A methionine sits in the middle of a hydrophobic strand near the end of LSm5, a U6 snRNA-associated Sm-like protein, here from a fungus of uncertain classification. That strand, the helix at the start of the chain and a nearby valine form the site for the nanobody we follow.

The target sequence: MIELLDRSIGNRIKVILKADREFCGVLCGFDDFVNIVLEDVTEIFTNQEGRHECKLSRVLLNGNNICMIIPE

The starting nanobody: EVQLVESGGGLVQPGGSLRLSCAASGRTGSIGSMAWFRQAPGQEREFVAGIDLLYGRTLYADSVRGRFTNSRDNSKNTLYLQMNSLRAEDTAVYYCAASEIIILSDDYREEFFDYWGQGTLVTVSS

Predicted structure:
Amino acid sequence: MIELLDRSIGNRIKVILKADREFCGVLCGFDDFVNIVLEDVTEIFTNQEGRHECKLSRVLLNGNNICMIIPE
Amino acid sequence: EVQLVESGGGLVQPGGSLRLSCAASGRTGSIGSMAWFRQAPGQEREFVAGIDLLYGRTLYADSVRGRFTNSRDNSKNTLYLQMNSLRAEDTAVYYCAASEIIILSDDYREEFFDYWGQGTLVTVSS
């Protein structure tokens, strides 16, 4: 049962993908394969020069790439 | 907030079986992942088995894969560890742990877990 994620719809969550790619945004929805739609998104990644941020209005995250979901 | 109570430990012969239980109470709706860890005397605590509460996917340490089965009774908020084909090296205190993080990768590290039980002793000996 995916009750926990349903309760997070409308709230900001953090999603960590492979290769240390991080997305923080408002959870709009998801499907049975945990493909996730976020709004008002900040993408965070880290390279040798440090931490970088990118703003996105809406993203679709492929469930196959998701490592962790952190409800906030 | 979340309380975890393990049970089912005991003395068993090599090749035998035990089933451990972990009853969760309190703010259980906030739990995103649960796991079993174990610690043998003089050793660091090590991951044994984990389960995410989103899909119910289970992950096992290589040393126990094929012998241990992690399962969950949603109606009782209880996590089970069925341990078959037990060996002397499985002797340890077994701990149940819970996290608010939904872990979908193979990275079940101790620092992700905020809630821990007191442990139940499993001894595998002739």

Every structure and outcome here comes from a prediction of the interface, with no affinity measured. Numbering runs sequentially along each chain and follows no antibody scheme.

At the start, the binder's CDR3 lies along the target strand, with I102, L104 and S105 making backbone hydrogen bonds to target I69 and C67. Binder I101 and F112 rest against the methionine, M68. CDR2 covers target I2 and V34, while CDR1 reaches target R7. Each candidate changes the baseline, meaning the best design so far.

What happens with G to Y at position 29 and G to W at position 32? In CDR1, the backbone of G29 hydrogen-bonds to target R7, and G32 grazes target L4. The modelled interface deteriorates, and no reliable pose emerges. Two large rings may be more than this loop can fit in place of glycines.

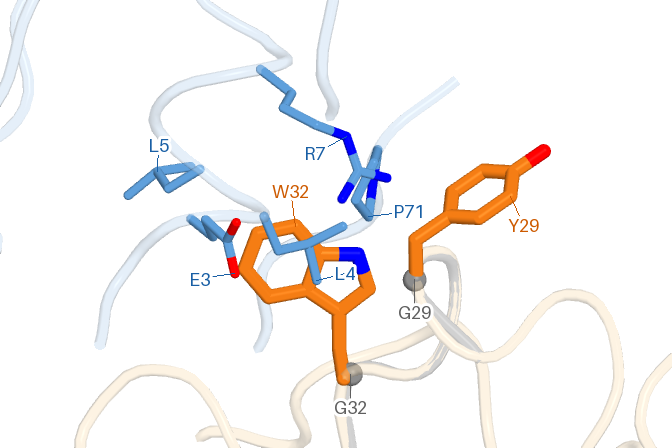
G to Y at 29 and G to W at 32 are overlaid on the baseline pose, with old side chains gray, new ones orange, and target residues including L4 and R7 blue. The close-ups each come from a single predicted structure, whose polar contacts are dashed; the text follows the consensus of the predictions, so the two can differ.

How about L to M at position 54 with I to W at position 103? L54 in CDR2 rests on target I2 and V34, while I103 in CDR3 only brushes target C67. Computed binding goes down. The model cannot place this candidate with confidence, so contacts do not tell us which change is responsible.

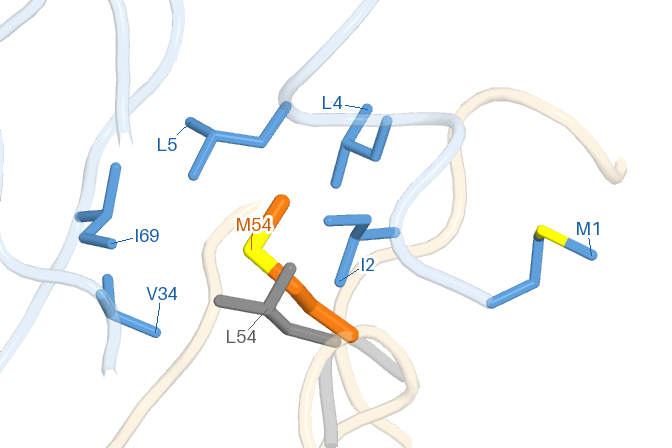
L to M at 54 is overlaid on the baseline pose near target I2 and V34.

What comes of I to L at position 101 and I to T at position 103? I101 lies against target M68 and I70, and I103 has its faint contact with target C67. The modelled interface deteriorates, leaving the pose uncertain. Isoleucine branches close to the backbone and favors extended strands, so leucine may suit position 101 less well, though the polar threonine could also contribute.

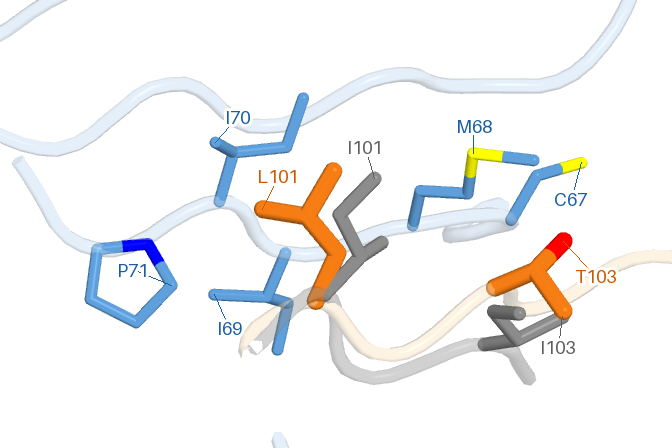
I to L at 101 and I to T at 103 are overlaid on the baseline pose beside target C67, M68 and I70.

What about G to S at position 29 and E to R at position 100? G29 holds target R7 through its backbone, and E100 in CDR3 hardly reaches target P71. Computed binding goes up, and this becomes the baseline. S29 keeps the backbone bond and adds another hydrogen bond to R7, while R100 bonds to the backbone of P71. A positive side chain plausibly suits the neighborhood of target E72 better than a negative one, but either change could supply the gain.

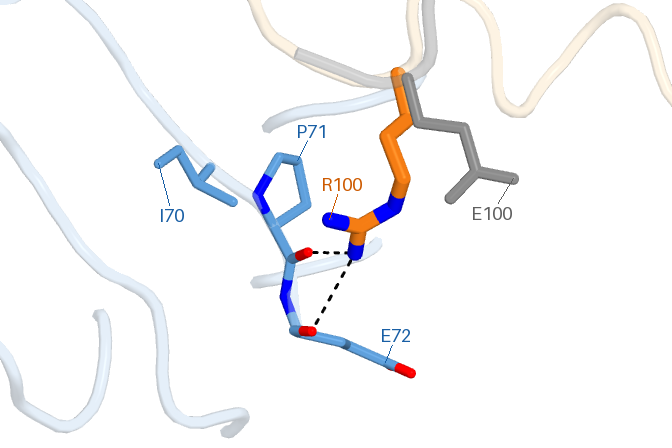
E to R at 100 is shown beside target I70, P71 and E72.

How does CDR3 take I to L at position 101, S to P at position 105 and F to W at position 112? I101 and F112 both touch target M68, and S105 sits against target C67, pairing with its backbone. The modelled interface deteriorates sharply, with no dependable pose. Proline is a reasonable suspect, since it lacks an amide hydrogen and tends to interrupt strand pairing.

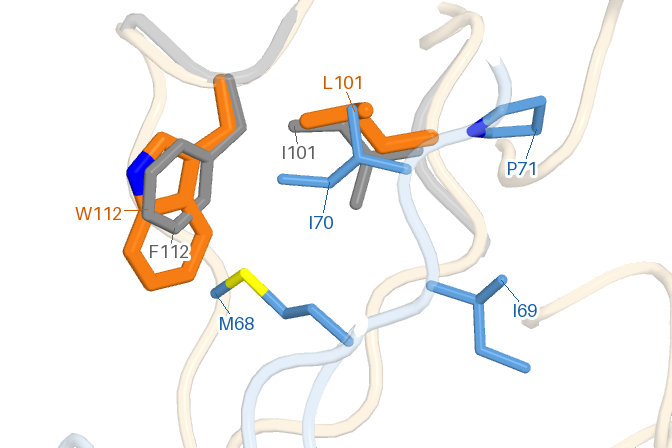
I to L at 101 and F to W at 112 are overlaid on the baseline pose around target M68 and I70.

What follows from S to G at position 29 and L to I at position 104? S29 hydrogen-bonds to target R7, and L104 pairs with the backbone of target C67. Computed binding goes down a long way, and the binder's placement is unresolved. Glycine gives up the serine hydroxyl and isoleucine puts a branch next to the paired backbone, either of which might matter.

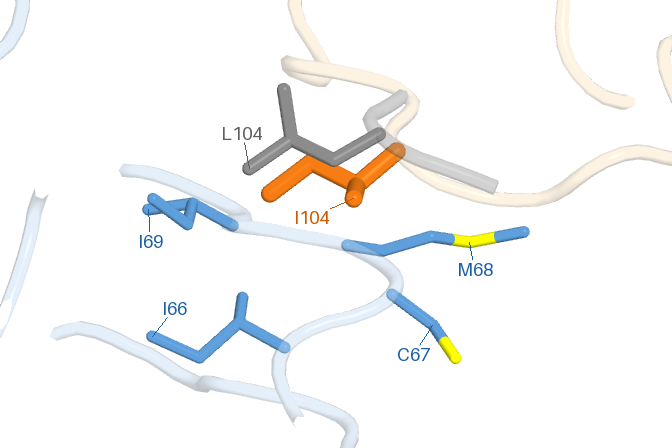
L to I at 104 is overlaid on the baseline pose near target I66, C67 and I69.

Where do G to A at position 32, L to F at position 54 and I to V at position 102 lead? G32 skims target L4, and L54 touches target I2, L5 and V34. I102 fits against target L4 and I69, also bonding to the backbone of I69. The modelled interface deteriorates badly, and no convincing pose remains. Valine may underfill the space between the target's helix and strand, or the added bulk elsewhere may crowd the helix.

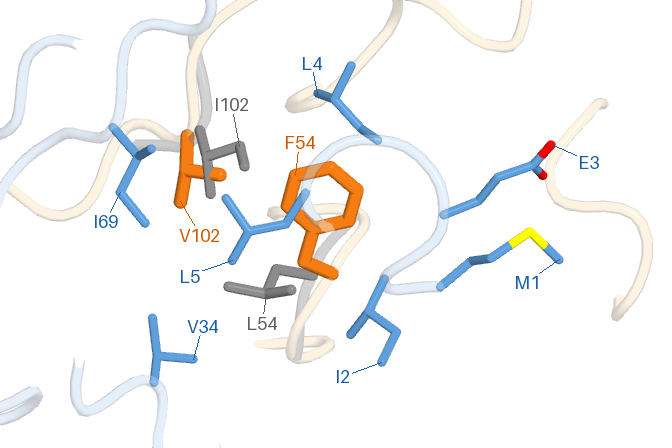
I to V at 102 and L to F at 54 are overlaid on the baseline pose among target I2, L4, V34 and I69.

What do Y to L at position 55 and F to Y at position 112 do? Y55 in CDR2 leans on target F33 and V34 and hydrogen-bonds to their backbone, while F112 rests on target M68. Computed binding goes up substantially, and both changes enter the baseline. L55 keeps only the packing against V34, and Y112 still meets M68. Leucine may fit this hydrophobic spot more comfortably, but the contacts do not explain so large a gain or assign it to one change.

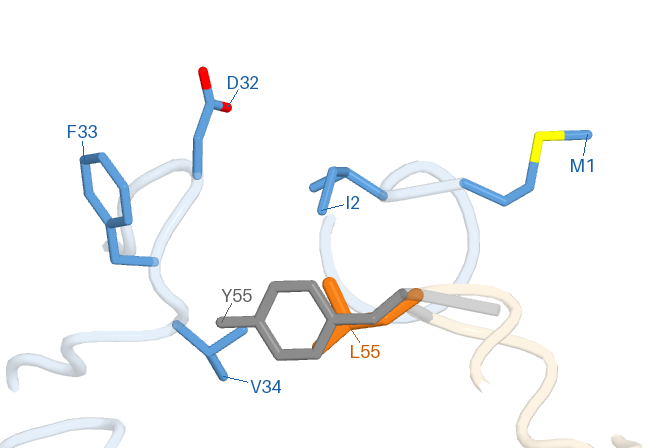
Y to L at 55 is shown beside target F33 and V34.

And L to G at position 104 with Y to R at position 112? L104 pairs with the backbone of target C67, and Y112 covers target M68. The modelled interface deteriorates severely, without a trustworthy pose. Glycine can still make backbone bonds, but its flexibility may loosen the strand. Arginine, meanwhile, offers the methionine a charged group in place of an aromatic face.

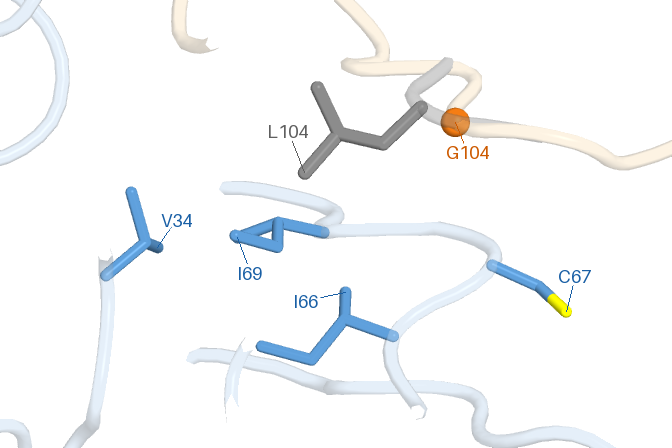
L to G at 104 is shown near target I66, C67 and I69.

What is the effect of E to D at position 111 and Y to D at position 112? E111 has no lasting contact with the target, whereas Y112 lies on target M68. Computed binding goes down steeply, and the model settles on no clear arrangement. Both candidates with a charge at 112 fare poorly, which suggests that M68 prefers a ring there, although neither tests that change alone.

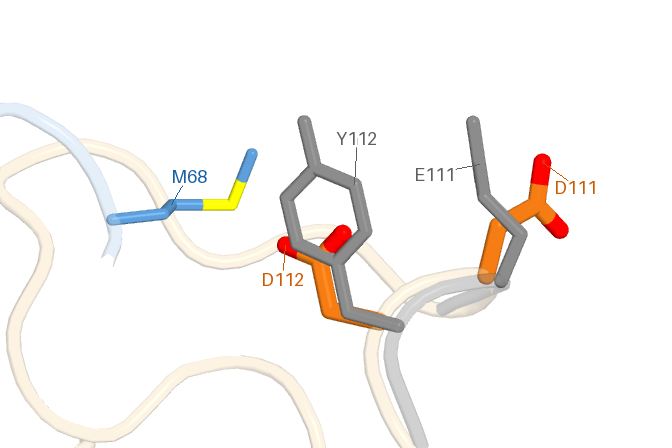
E to D at 111 and Y to D at 112 are overlaid on the baseline pose by target M68.

How do I to P at position 31, I to L at position 101 and I to P at position 102 play out? I31 grazes target L4, I101 contacts target M68 and I70, and I102 touches target L4 while pairing with target I69. The modelled interface deteriorates greatly, and the pose is again uncertain. Proline at 102 cannot donate a backbone hydrogen bond, so it probably disrupts the pairing. Leucine at 101 also keeps appearing in weaker candidates, though always in company.

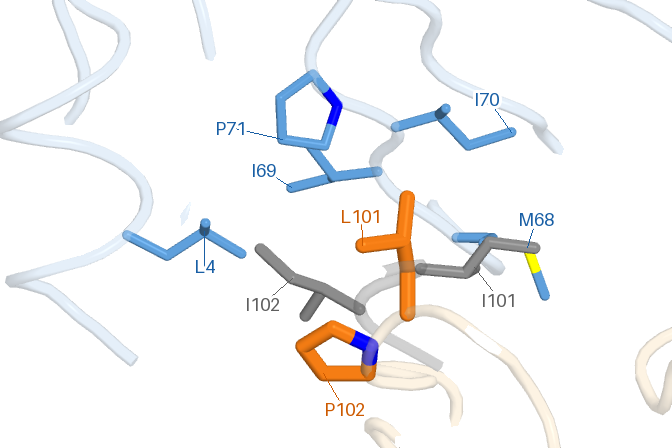
I to L at 101 and I to P at 102 are shown with target L4, M68, I69 and I70.

What if CDR2 takes L to W at position 54 and L to K at position 55? Both leucines touch target V34, and L54 also meets target L5. Computed binding goes down markedly. Yet W54 spreads over target I2, L5, F30 and V34, K55 keeps V34 and bonds to the backbone of target D32, and binder I102 gains target L5. These added contacts do not explain the loss. Crowding by tryptophan or partial burial of the lysine's charge may outweigh them.

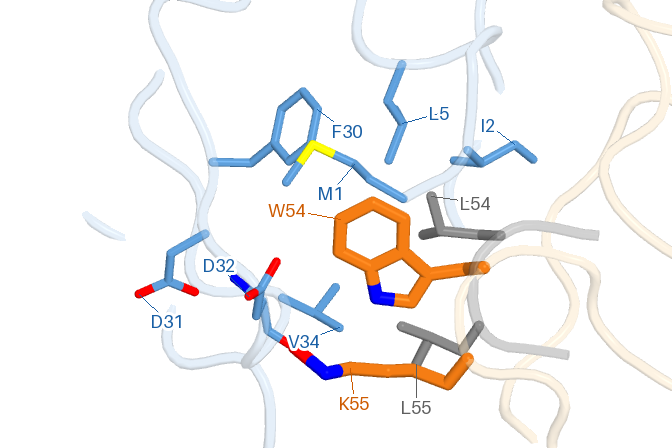
L to W at 54 and L to K at 55 are shown among target L5, F30, D32 and V34.

How does a candidate fare with S to G at position 29, L to I at position 54 and I to L at position 103? In this baseline S29 has just its backbone bond to target R7, L54 contacts target L5 and V34, and I103 brushes target C67 and M68. The modelled interface deteriorates. G29 retains the bond and L103 settles against M68, but I54 moves to target I2 and leaves L5 and V34. Losing that hydrophobic cover is a plausible cause.

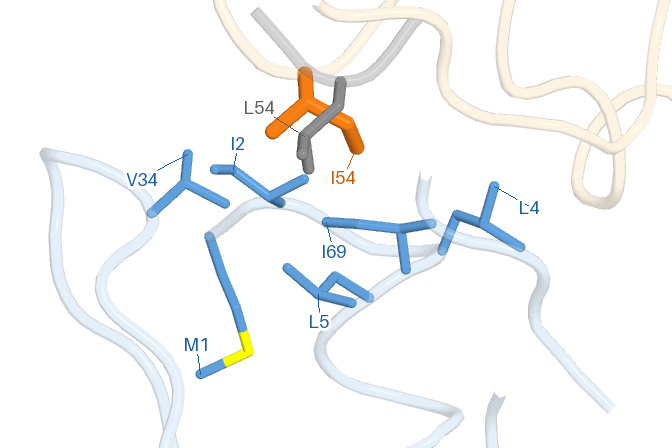
L to I at 54 is shown near target I2, L5 and V34.

What results from I to V at position 31, I to T at position 102 and L to Y at position 104? I31 lightly touches target L4, I102 bridges target L4 and I69, and L104 pairs with target C67. Computed binding goes down heavily, with no credible pose. Threonine would put a hydroxyl into a greasy contact, and tyrosine may be too large beside the strand.

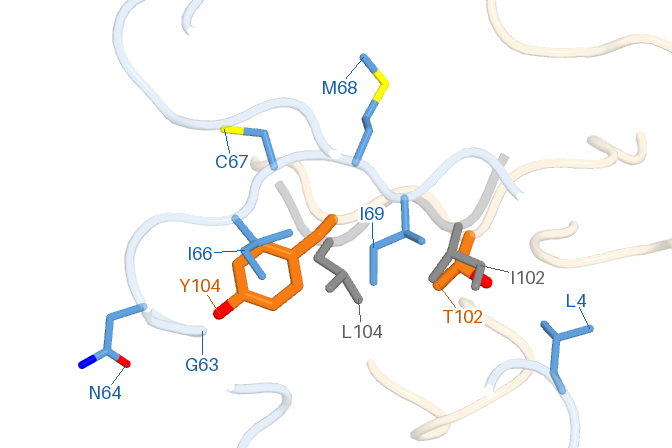
I to T at 102 and L to Y at 104 are overlaid on the baseline pose near target L4, I66, C67 and I69.

What about L to A at position 53, L to I at position 55 and L to I at position 104? L53 skims target M1 and L4, L55 rests on target V34, and L104 bonds to target C67. The modelled interface deteriorates by a wide margin. A53 only grazes target M1 and I2, and I55 makes scant contact with M1 and V34. I104 keeps its backbone bond and gains packing on target I66 and I69. Looser CDR2 packing may be responsible, although both candidates carrying I104 do badly.

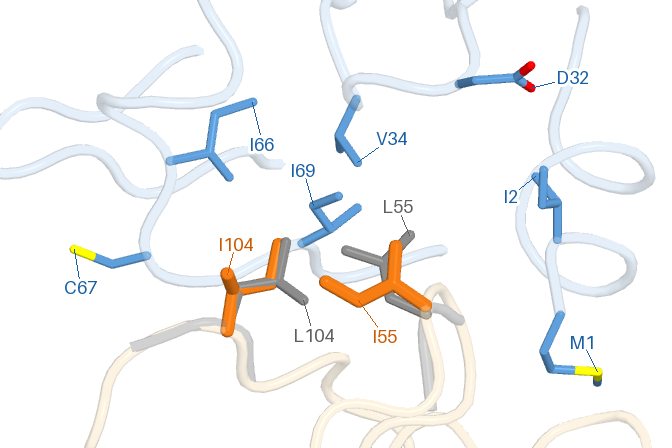
L to I at both 55 and 104 is shown with target V34, I66, C67 and I69.

What happens with S to Y at position 29, D to N at position 52 and D to G at position 114? S29 bonds to target R7 through its backbone, and neither aspartate has a steady partner on the target. Computed binding goes up, making this the baseline. Y29 now lies against R7, N52 and G114 still make no stable contact, and binder L104 gains packing on target I66 and I69. An aromatic ring suits arginine's flat, charged end, and removing two acids may help the loops settle. Tyrosine at 29 can evidently be accommodated, so its earlier showing may reflect the accompanying W32 or the different baseline.

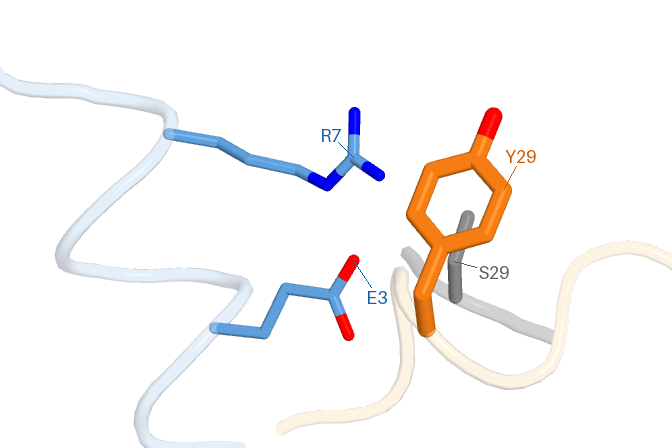
S to Y at 29 is shown beside target E3 and R7.

Where do Y to S at position 29, N to D at position 52 and R to K at position 57 leave things? Y29 rests on target R7, while N52 and R57 have no persistent target contact. The modelled interface deteriorates. S29 recovers the backbone bond to R7, D52 and K57 find no steady partner, and binder L104 loses its packing on target I66 and I69. Since G114 is still present, Y29 or N52 probably contributes to the preceding gain, though the change at 57 clouds the comparison.

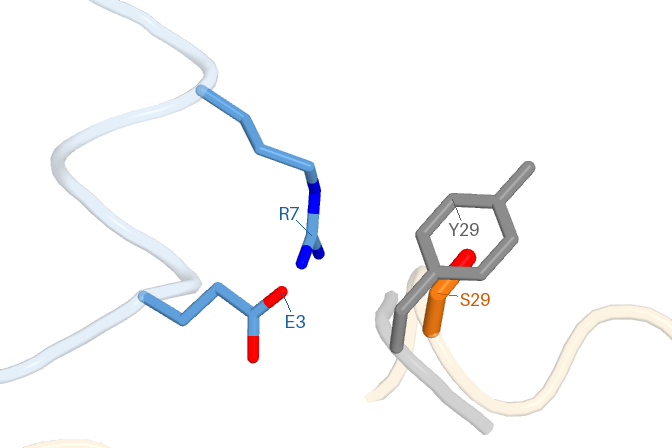
Y to S at 29 is shown beside target E3 and R7.

The best design overall carries Y29, N52, L55, R100, Y112 and G114 in place of the starting residues. Its computed binding is far above that of the start, and its interface is confidently predicted.

Its sequence: EVQLVESGGGLVQPGGSLRLSCAASGRTYSIGSMAWFRQAPGQEREFVAGINLLLGRTLYADSVRGRFTNSRDNSKNTLYLQMNSLRAEDTAVYYCAASRIIILSDDYREEYFGYWGQGTLVTVSS

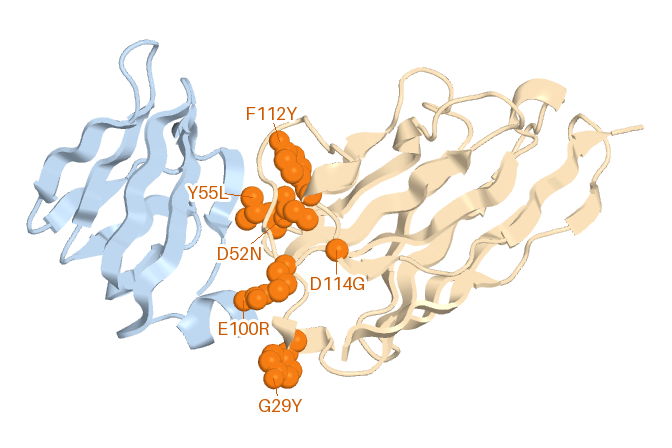
The whole final complex shows the target in pale blue and the binder in pale orange, with side chains that differ from the start as orange spheres.

The predictions favor a binder whose CDR3 pairs with the target strand, using the backbones of I102, L104 and S105 to hold target I69 and C67. Well-fitted hydrophobic side chains surround that pairing: I101 on target M68 and I70, I102 on target L4 and I69, L104 on target I66 and I69, and an aromatic Y112 on M68. In CDR2, they favor leucines at 54 and 55 over target I2, L5 and V34. At the edges, Y29 lies against target R7, and R100 bonds to the backbone of target P71 while forming a salt bridge with target E72.

Because the changes come in groups, each preference is an inference. With that caution, the predictions argue against proline or glycine in the paired stretch of CDR3, a smaller or polar residue at 102, a charge at 55 or 112, and bulky rings at 32 or 54. Even swaps between leucine and isoleucine appear only in candidates that fall behind, so this target seems to want a particular side-chain shape as well as a hydrophobic one.